# Mutating a minibinder against a Pseudomonas PepSY domain-containing protein

Our target is a PepSY domain-containing protein from Pseudomonas.

Target sequence: MWKLTIFLAALGSANLAFADAQCTRADRSTWQLESIFRSAMKQQGYRITKFRVTPGNCYEIYAFDRSSDRVELYFHPVTFALVKAEPVLRR

Starting binder: GLEAKIEEFEKFMKEQAKKLSPEKAKELEETVRKLVRLLREGNSSDPGHVEEFNQLAEKIVAITKSVMNEEEVITLLIFFMQLMALKFAQDN

Modelled complex:
Amino acid sequence: MWKLTIFLAALGSANLAFADAQCTRADRSTWQLESIFRSAMKQQGYRITKFRVTPGNCYEIYAFDRSSDRVELYFHPVTFALVKAEPVLRR
Amino acid sequence: GLEAKIEEFEKFMKEQAKKLSPEKAKELEETVRKLVRLLREGNSSDPGHVEEFNQLAEKIVAITKSVMNEEEVITLLIFFMQLMALKFAQDN
């Protein structure tokens, strides 16, 4: 039982630090097209290697930035605002 | 940095306001003012900060979409991207 107690306390703190990004509850019909998003990313110098829509309704990319560093970024699908960047500690 | 990007954004938004009715232009100006204040005074590590930013940004898109061509829409979306990227960089 002592391992479970310690794990639950640590999990609570870790979950706050690593909670999944929540981007929007807006209907998907209001989201910008993926093609527009990819065009905007290209204009900003990103080369996308993987794209997906997350359970929190974010546009998530794995990409190389202008410096050819690997990045994992989460964007709002209506506004394109950056919502979350991973991994923060390596940058 | 962030302040310079805010100034560019405000200039762009003033040009869009000229295309709107006086009522819509006032609503846009108030929304932009709230968003800029949030960038200057808020902390992006607070989950509510990012949520509030995006609520205001969605409203700006809704107010302006009928008076912007595709290039201007993309310009606006890139402003939101850059503002939040710079805000994250400033706060972290």

Every structure and binding outcome here is computed, and none is measured in an assay.

## Isoleucine 78 to tyrosine, phenylalanine 88 to tryptophan

We begin on the binder's fourth helix, where Ile78 rests against target Ala40 and Gln43, and Phe88 against target Leu82 and Val83. With both enlarged, predicted binding is far weaker. The binder has no reliable placement, perhaps because of crowding, and the start remains the running best.

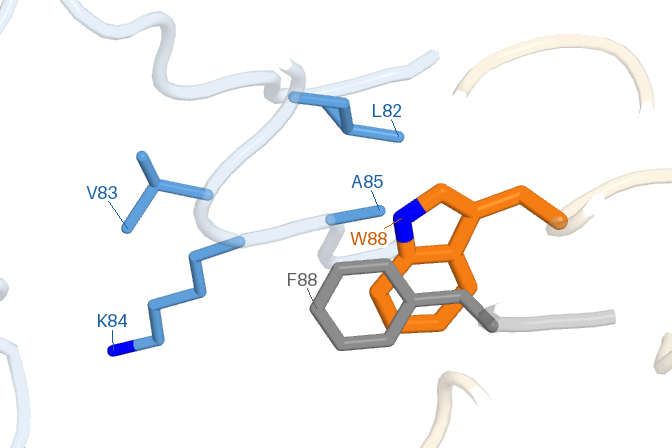
Phenylalanine 88 to tryptophan, with the old side chain gray, the new one orange, and target residues including Leu82 and Val83 blue. Here and below, any dashes link polar atoms that lie close in one sampled model; only those that persist from model to model count as bonds in the text.

## Glutamate 58 to alanine

On the third helix, binder Glu58 hydrogen-bonds to target His76 and lies against Val78 and Thr79 in the same target loop. With alanine, computed binding goes up, giving us a new running best. Alanine only grazes target Val78 and Thr79. Possibly the glutamate's hydrogen bond does not repay the cost of drawing its charge out of water.

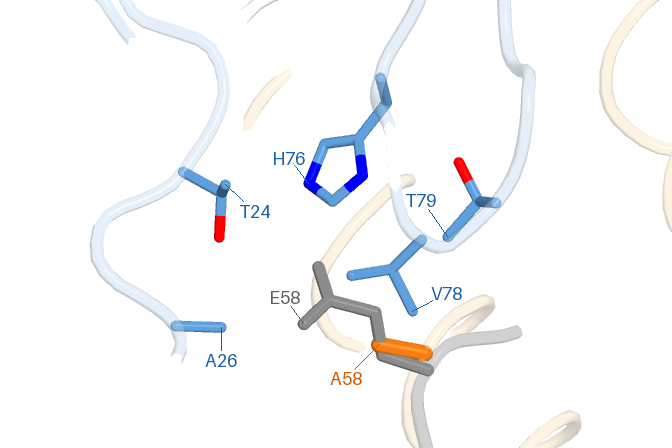
Glutamate 58 to alanine, beside target His76, Val78 and Thr79.

## Valine 73 to leucine, methionine 81 to alanine

Back on the fourth helix, Val73 brushes target Gln32, while Met81 reaches target Met41, Gln44, Phe75 and Phe80. Predicted binding is far stronger, and both mutations carry forward.

Leu73 still only brushes target Gln32, the new alanine makes light contacts, and binder Gln82 loses its hydrogen bond to target Gln44. The helix may sit more comfortably, or benefit from leucine's greater helical preference over valine. We cannot credit either mutation alone.

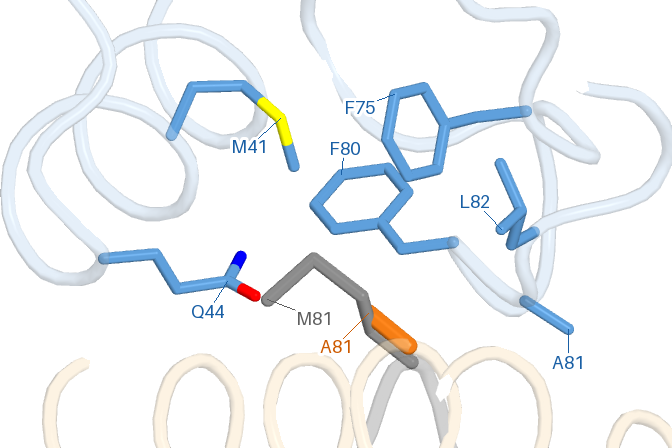
Methionine 81 to alanine, facing target Met41, Gln44, Phe75 and Phe80.

## Glutamine 82 to tyrosine, methionine 84 to isoleucine

Along the same helix, Gln82 now skims target Gln44, and Met84 covers target Ala81 and Leu82. This round sends computed binding far down. Tyrosine stays as loosely engaged as glutamine, isoleucine loses target Leu82, and binder Phe80 and Phe88 lose packing too. That suggests a disturbance spreading along the helix.

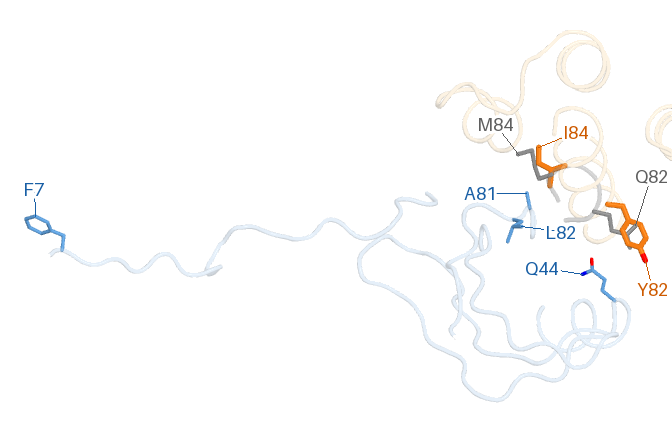
Glutamine 82 to tyrosine and methionine 84 to isoleucine, with target Gln44, Ala81 and Leu82.

## Alanine 81 to methionine, alanine 85 to lysine

Binder Ala81 lightly touches the patch around target Gln44 and Phe75, and Ala85, a turn along, grazes target Leu82. Predicted binding is about the same, so the running best stands.

Methionine again meets target Met41, Gln44 and Phe75, lysine leans on target Leu82, and binder Gln82 recovers its hydrogen bond. Added contact, then, need not help. Either methionine costs little here or lysine offsets it.

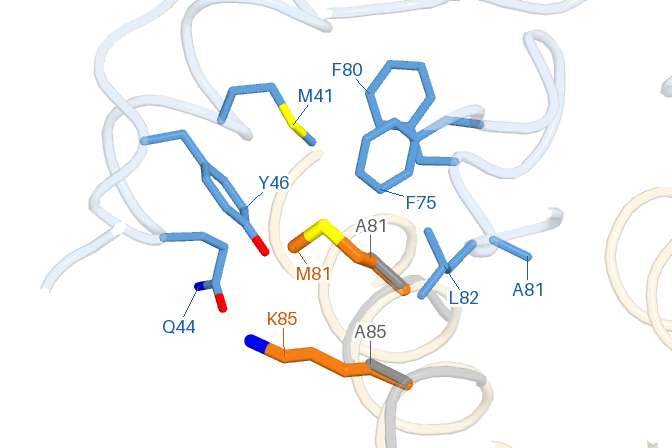
Alanine 81 to methionine and alanine 85 to lysine, with target Met41, Gln44, Phe75 and Leu82.

## Alanine 85 to glutamate

Now binder Ala85, with its faint contact to target Leu82, changes alone. Computed binding holds roughly level, and alanine stays. Glutamate lies against target Leu82 and hydrogen-bonds to target Tyr46, but that bond may merely replace one with water.

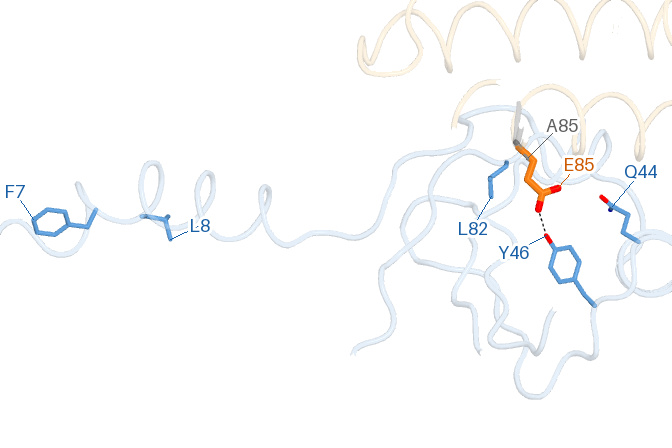
Alanine 85 to glutamate, near target Tyr46 and Leu82.

## Phenylalanine 53 to arginine, isoleucine 78 to methionine

Phe53, on the binder's third helix, covers target Ala81, while Ile78 meets target Ala40, Gln43 and Gln44. The pair gives far weaker predicted binding, with no dependable arrangement to inspect. Burying a charge in place of a ring could be costly, as could a more flexible side chain at 78.

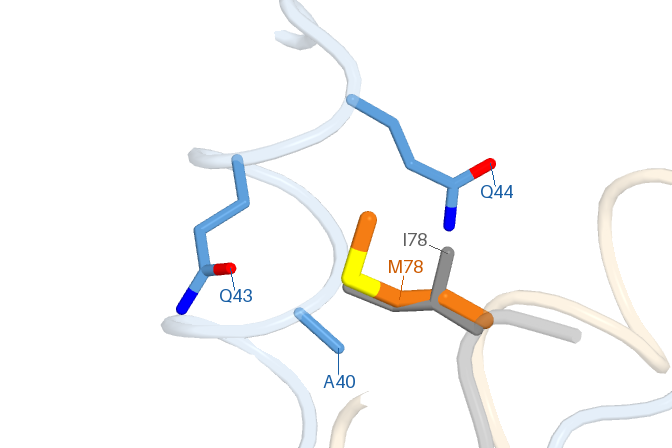
Isoleucine 78 to methionine, with target Ala40, Gln43 and Gln44.

## Alanine 81 to leucine

Binder Ala81 just reaches target Gln44, Phe75, Phe80, Ala81 and Leu82. With leucine there, computed binding goes down. Leucine presses on target Met41, Gln44 and Phe75, and binder Gln82 regains its hydrogen bond, but binder Ile78 loses target Gln44. Leucine's forked end may fit only at a neighbor's expense.

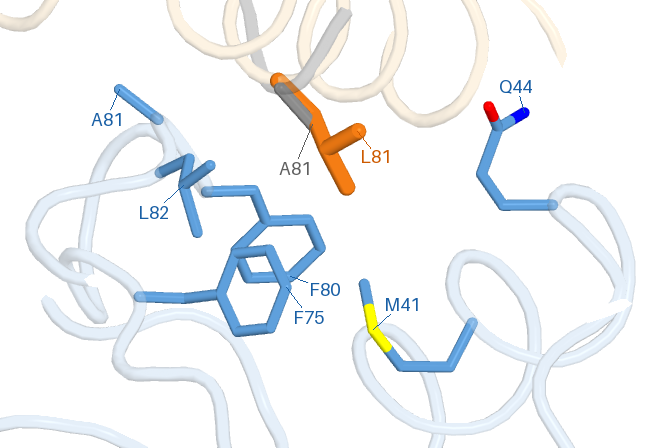
Alanine 81 to leucine, facing target Met41, Gln44 and Phe75.

## Phenylalanine 88 to arginine

Near the end of the fourth helix, binder Phe88 lies across target Leu82 and Val83. Predicted binding becomes far weaker with arginine. It only skims these residues and target Lys84, while binder Phe80 and Met84 lose their packing against target Ala81. This hydrophobic patch apparently suits a ring much better than a charged chain.

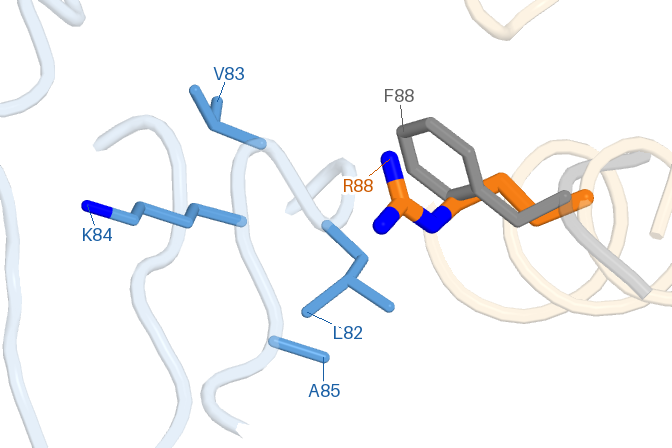
Phenylalanine 88 to arginine, beside target Leu82, Val83 and Lys84.

## Alanine 81 to valine, asparagine 92 to threonine

Binder Ala81 sits lightly by target Gln44 and Phe80, and Asn92, at the binder's tail, has no lasting target contact. Computed binding goes down sharply. Threonine is equally detached. Valine engages target Gln44 and Phe80, but binder Ile74 loses target Ala40 and binder Ile78 loses target Gln44. Valine is the likelier cause, though this round does not isolate it.

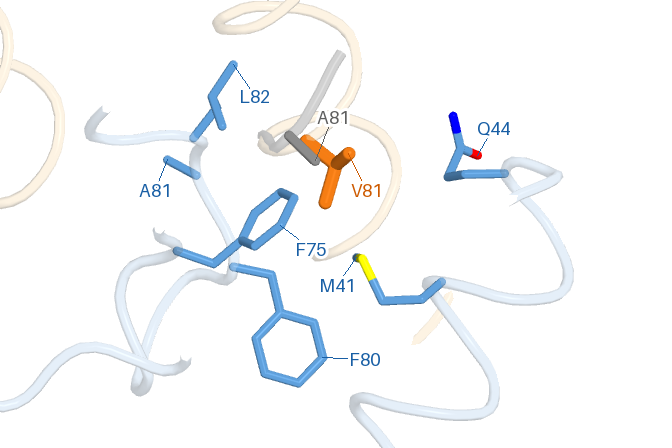
Alanine 81 to valine, with target Gln44, Phe75 and Phe80.

## Asparagine 54 to tyrosine, isoleucine 78 to threonine

From the third helix, binder Asn54 touches target His76 and hydrogen-bonds to target Thr79, while binder Ile78 leans on the target helix at Ala40, Gln43 and Gln44. Here predicted binding is far weaker, and the binder's position is uncertain. Tyrosine is probably too long to keep the hydrogen bond, and threonine offers less hydrophobic surface, so either could contribute.

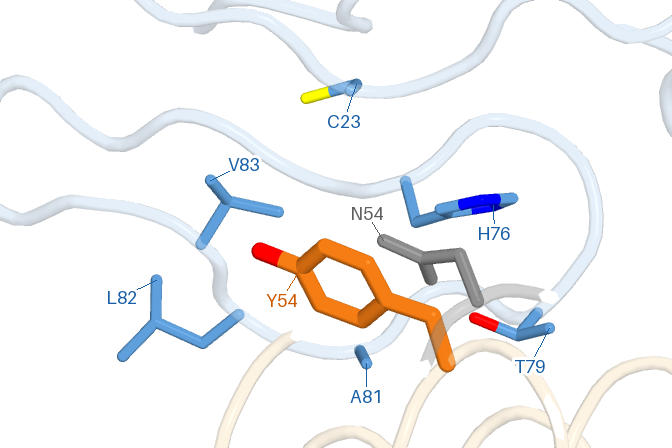
Asparagine 54 to tyrosine, near target His76 and Thr79.

## Phenylalanine 80 to lysine

The binder's own Phe80, midway along the fourth helix, rests on target Thr79 and Ala81. Lysine takes computed binding far down, leaving no trustworthy picture of the complex. A plausible reason is that a charge lands where the ring supplies nonpolar packing.

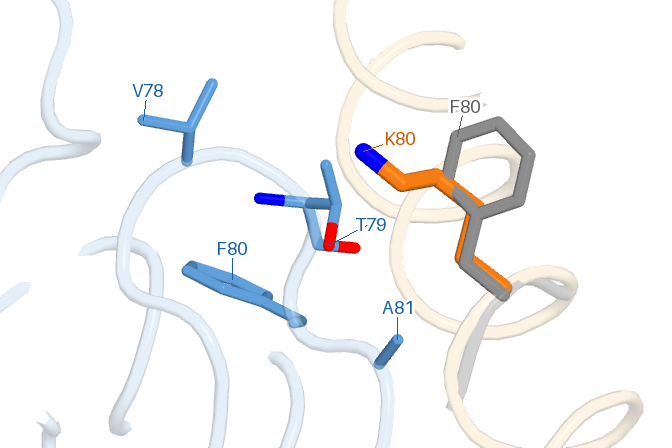
Phenylalanine 80 to lysine, laid onto the running best's pose, with target Thr79 and Ala81.

## Isoleucine 78 to leucine, alanine 81 to valine

Binder Ile78 contacts target Ala40, Gln43 and Gln44, and binder Ala81 grazes the adjoining patch. We get far weaker predicted binding. Leucine keeps isoleucine's partners, valine meets target Gln44 and Phe80, and binder Gln82's hydrogen bond returns. However, binder Ile74 loses target Ala40, and binder Met84 loses target Leu82. Suspicion falls on valine again, without clearing leucine.

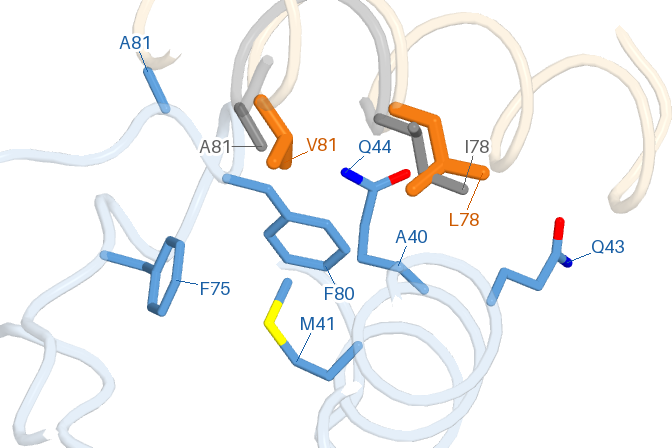
Isoleucine 78 to leucine and alanine 81 to valine, with target Ala40, Gln43, Gln44 and Phe80.

## Alanine 81 to isoleucine

This time binder Ala81, in light contact around target Gln44 and Phe80, changes by itself. Computed binding goes down steeply. Isoleucine reaches target Met41, Gln44 and Phe80, and binder Gln82 hydrogen-bonds again, but binder Glu70, Ile78 and Met84 all lose packing. Like valine, isoleucine branches right beside the backbone, which may keep the helix from settling. That would explain why both fare worse than leucine or flexible methionine.

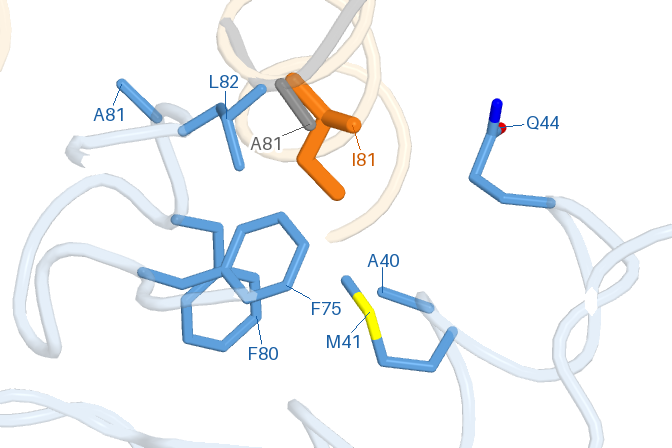
Alanine 81 to isoleucine, facing target Met41, Gln44 and Phe80.

## Leucine 73 to serine, phenylalanine 88 to tyrosine

Binder Leu73 brushes target Gln32, and binder Phe88 spans target Leu82 and Val83. With both replaced, predicted binding is far weaker. Serine makes no persistent contact, and tyrosine keeps only target Leu82. Serine may destabilize the helix, or tyrosine's hydroxyl may suit the nonpolar patch poorly.

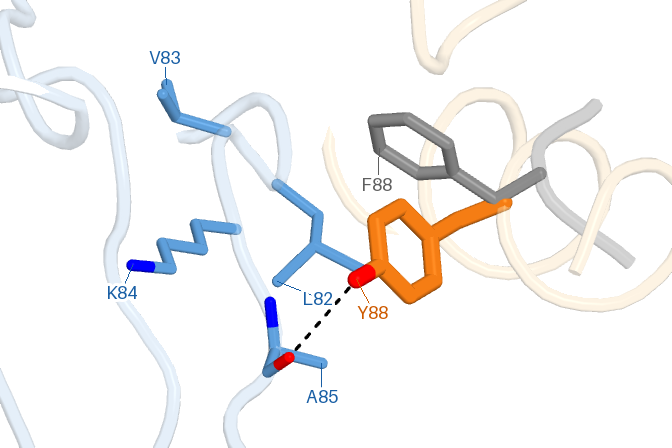
Phenylalanine 88 to tyrosine, beside target Leu82 and Val83.

## Glutamine 82 to phenylalanine

Binder Gln82 makes only glancing contact with target Gln44. With phenylalanine, computed binding goes down. The ring touches the same residue just as lightly, so the contacts do not explain the loss.

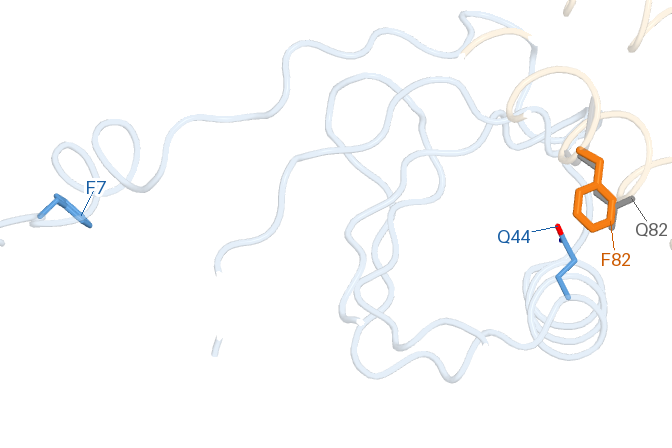
Glutamine 82 to phenylalanine, with target Phe7 and Gln44.

## The overall best and what this target wants

The best design comes from round three and carries glutamate 58 to alanine, valine 73 to leucine and methionine 81 to alanine. Its predicted binding is far stronger than the start's, and its interface is modelled with confidence.

Final binder: GLEAKIEEFEKFMKEQAKKLSPEKAKELEETVRKLVRLLREGNSSDPGHVEEFNQLAAKIVAITKSVMNEEELITLLIFFAQLMALKFAQDN

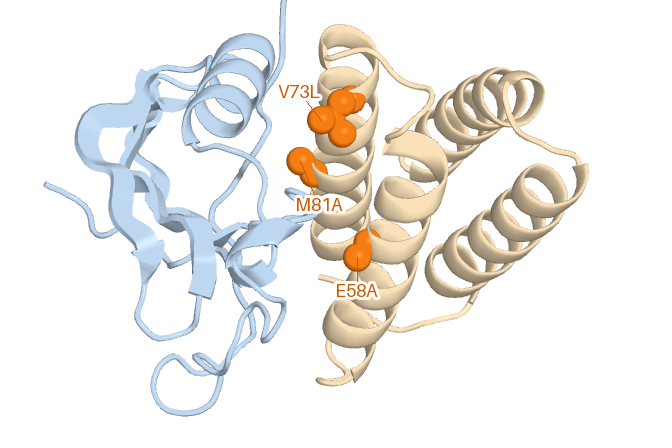
The whole final complex, with the target pale blue, the binder pale orange, and side chains that differ from the start as orange spheres.

The predictions favor a largely hydrophobic face built from two helices. On the binder's third helix, Val50, Phe53 and Ala57 meet target Val83, Ala81 and Thr79, and Asn54 adds a hydrogen bond to that threonine. On the fourth, Glu70, Ile74 and Ile78 lie along the target helix, while Leu77, Phe80, Met84 and Phe88 cover the target stretch from Thr79 to Val83. The case for phenylalanine over a positive charge is clearest at binder positions 80 and 88, while support for Phe53, Asn54, Ile78 and Met84 comes only from paired mutations.

They also favor alanine at binder position 58, and leucine at 73 together with alanine at 81, while position 85 tolerates a charge. They disfavor aromatic rings at 82 and branched side chains at 81, especially those branching beside the backbone. Above all, they favor preserving packing along the whole face over gaining a local contact or hydrogen bond.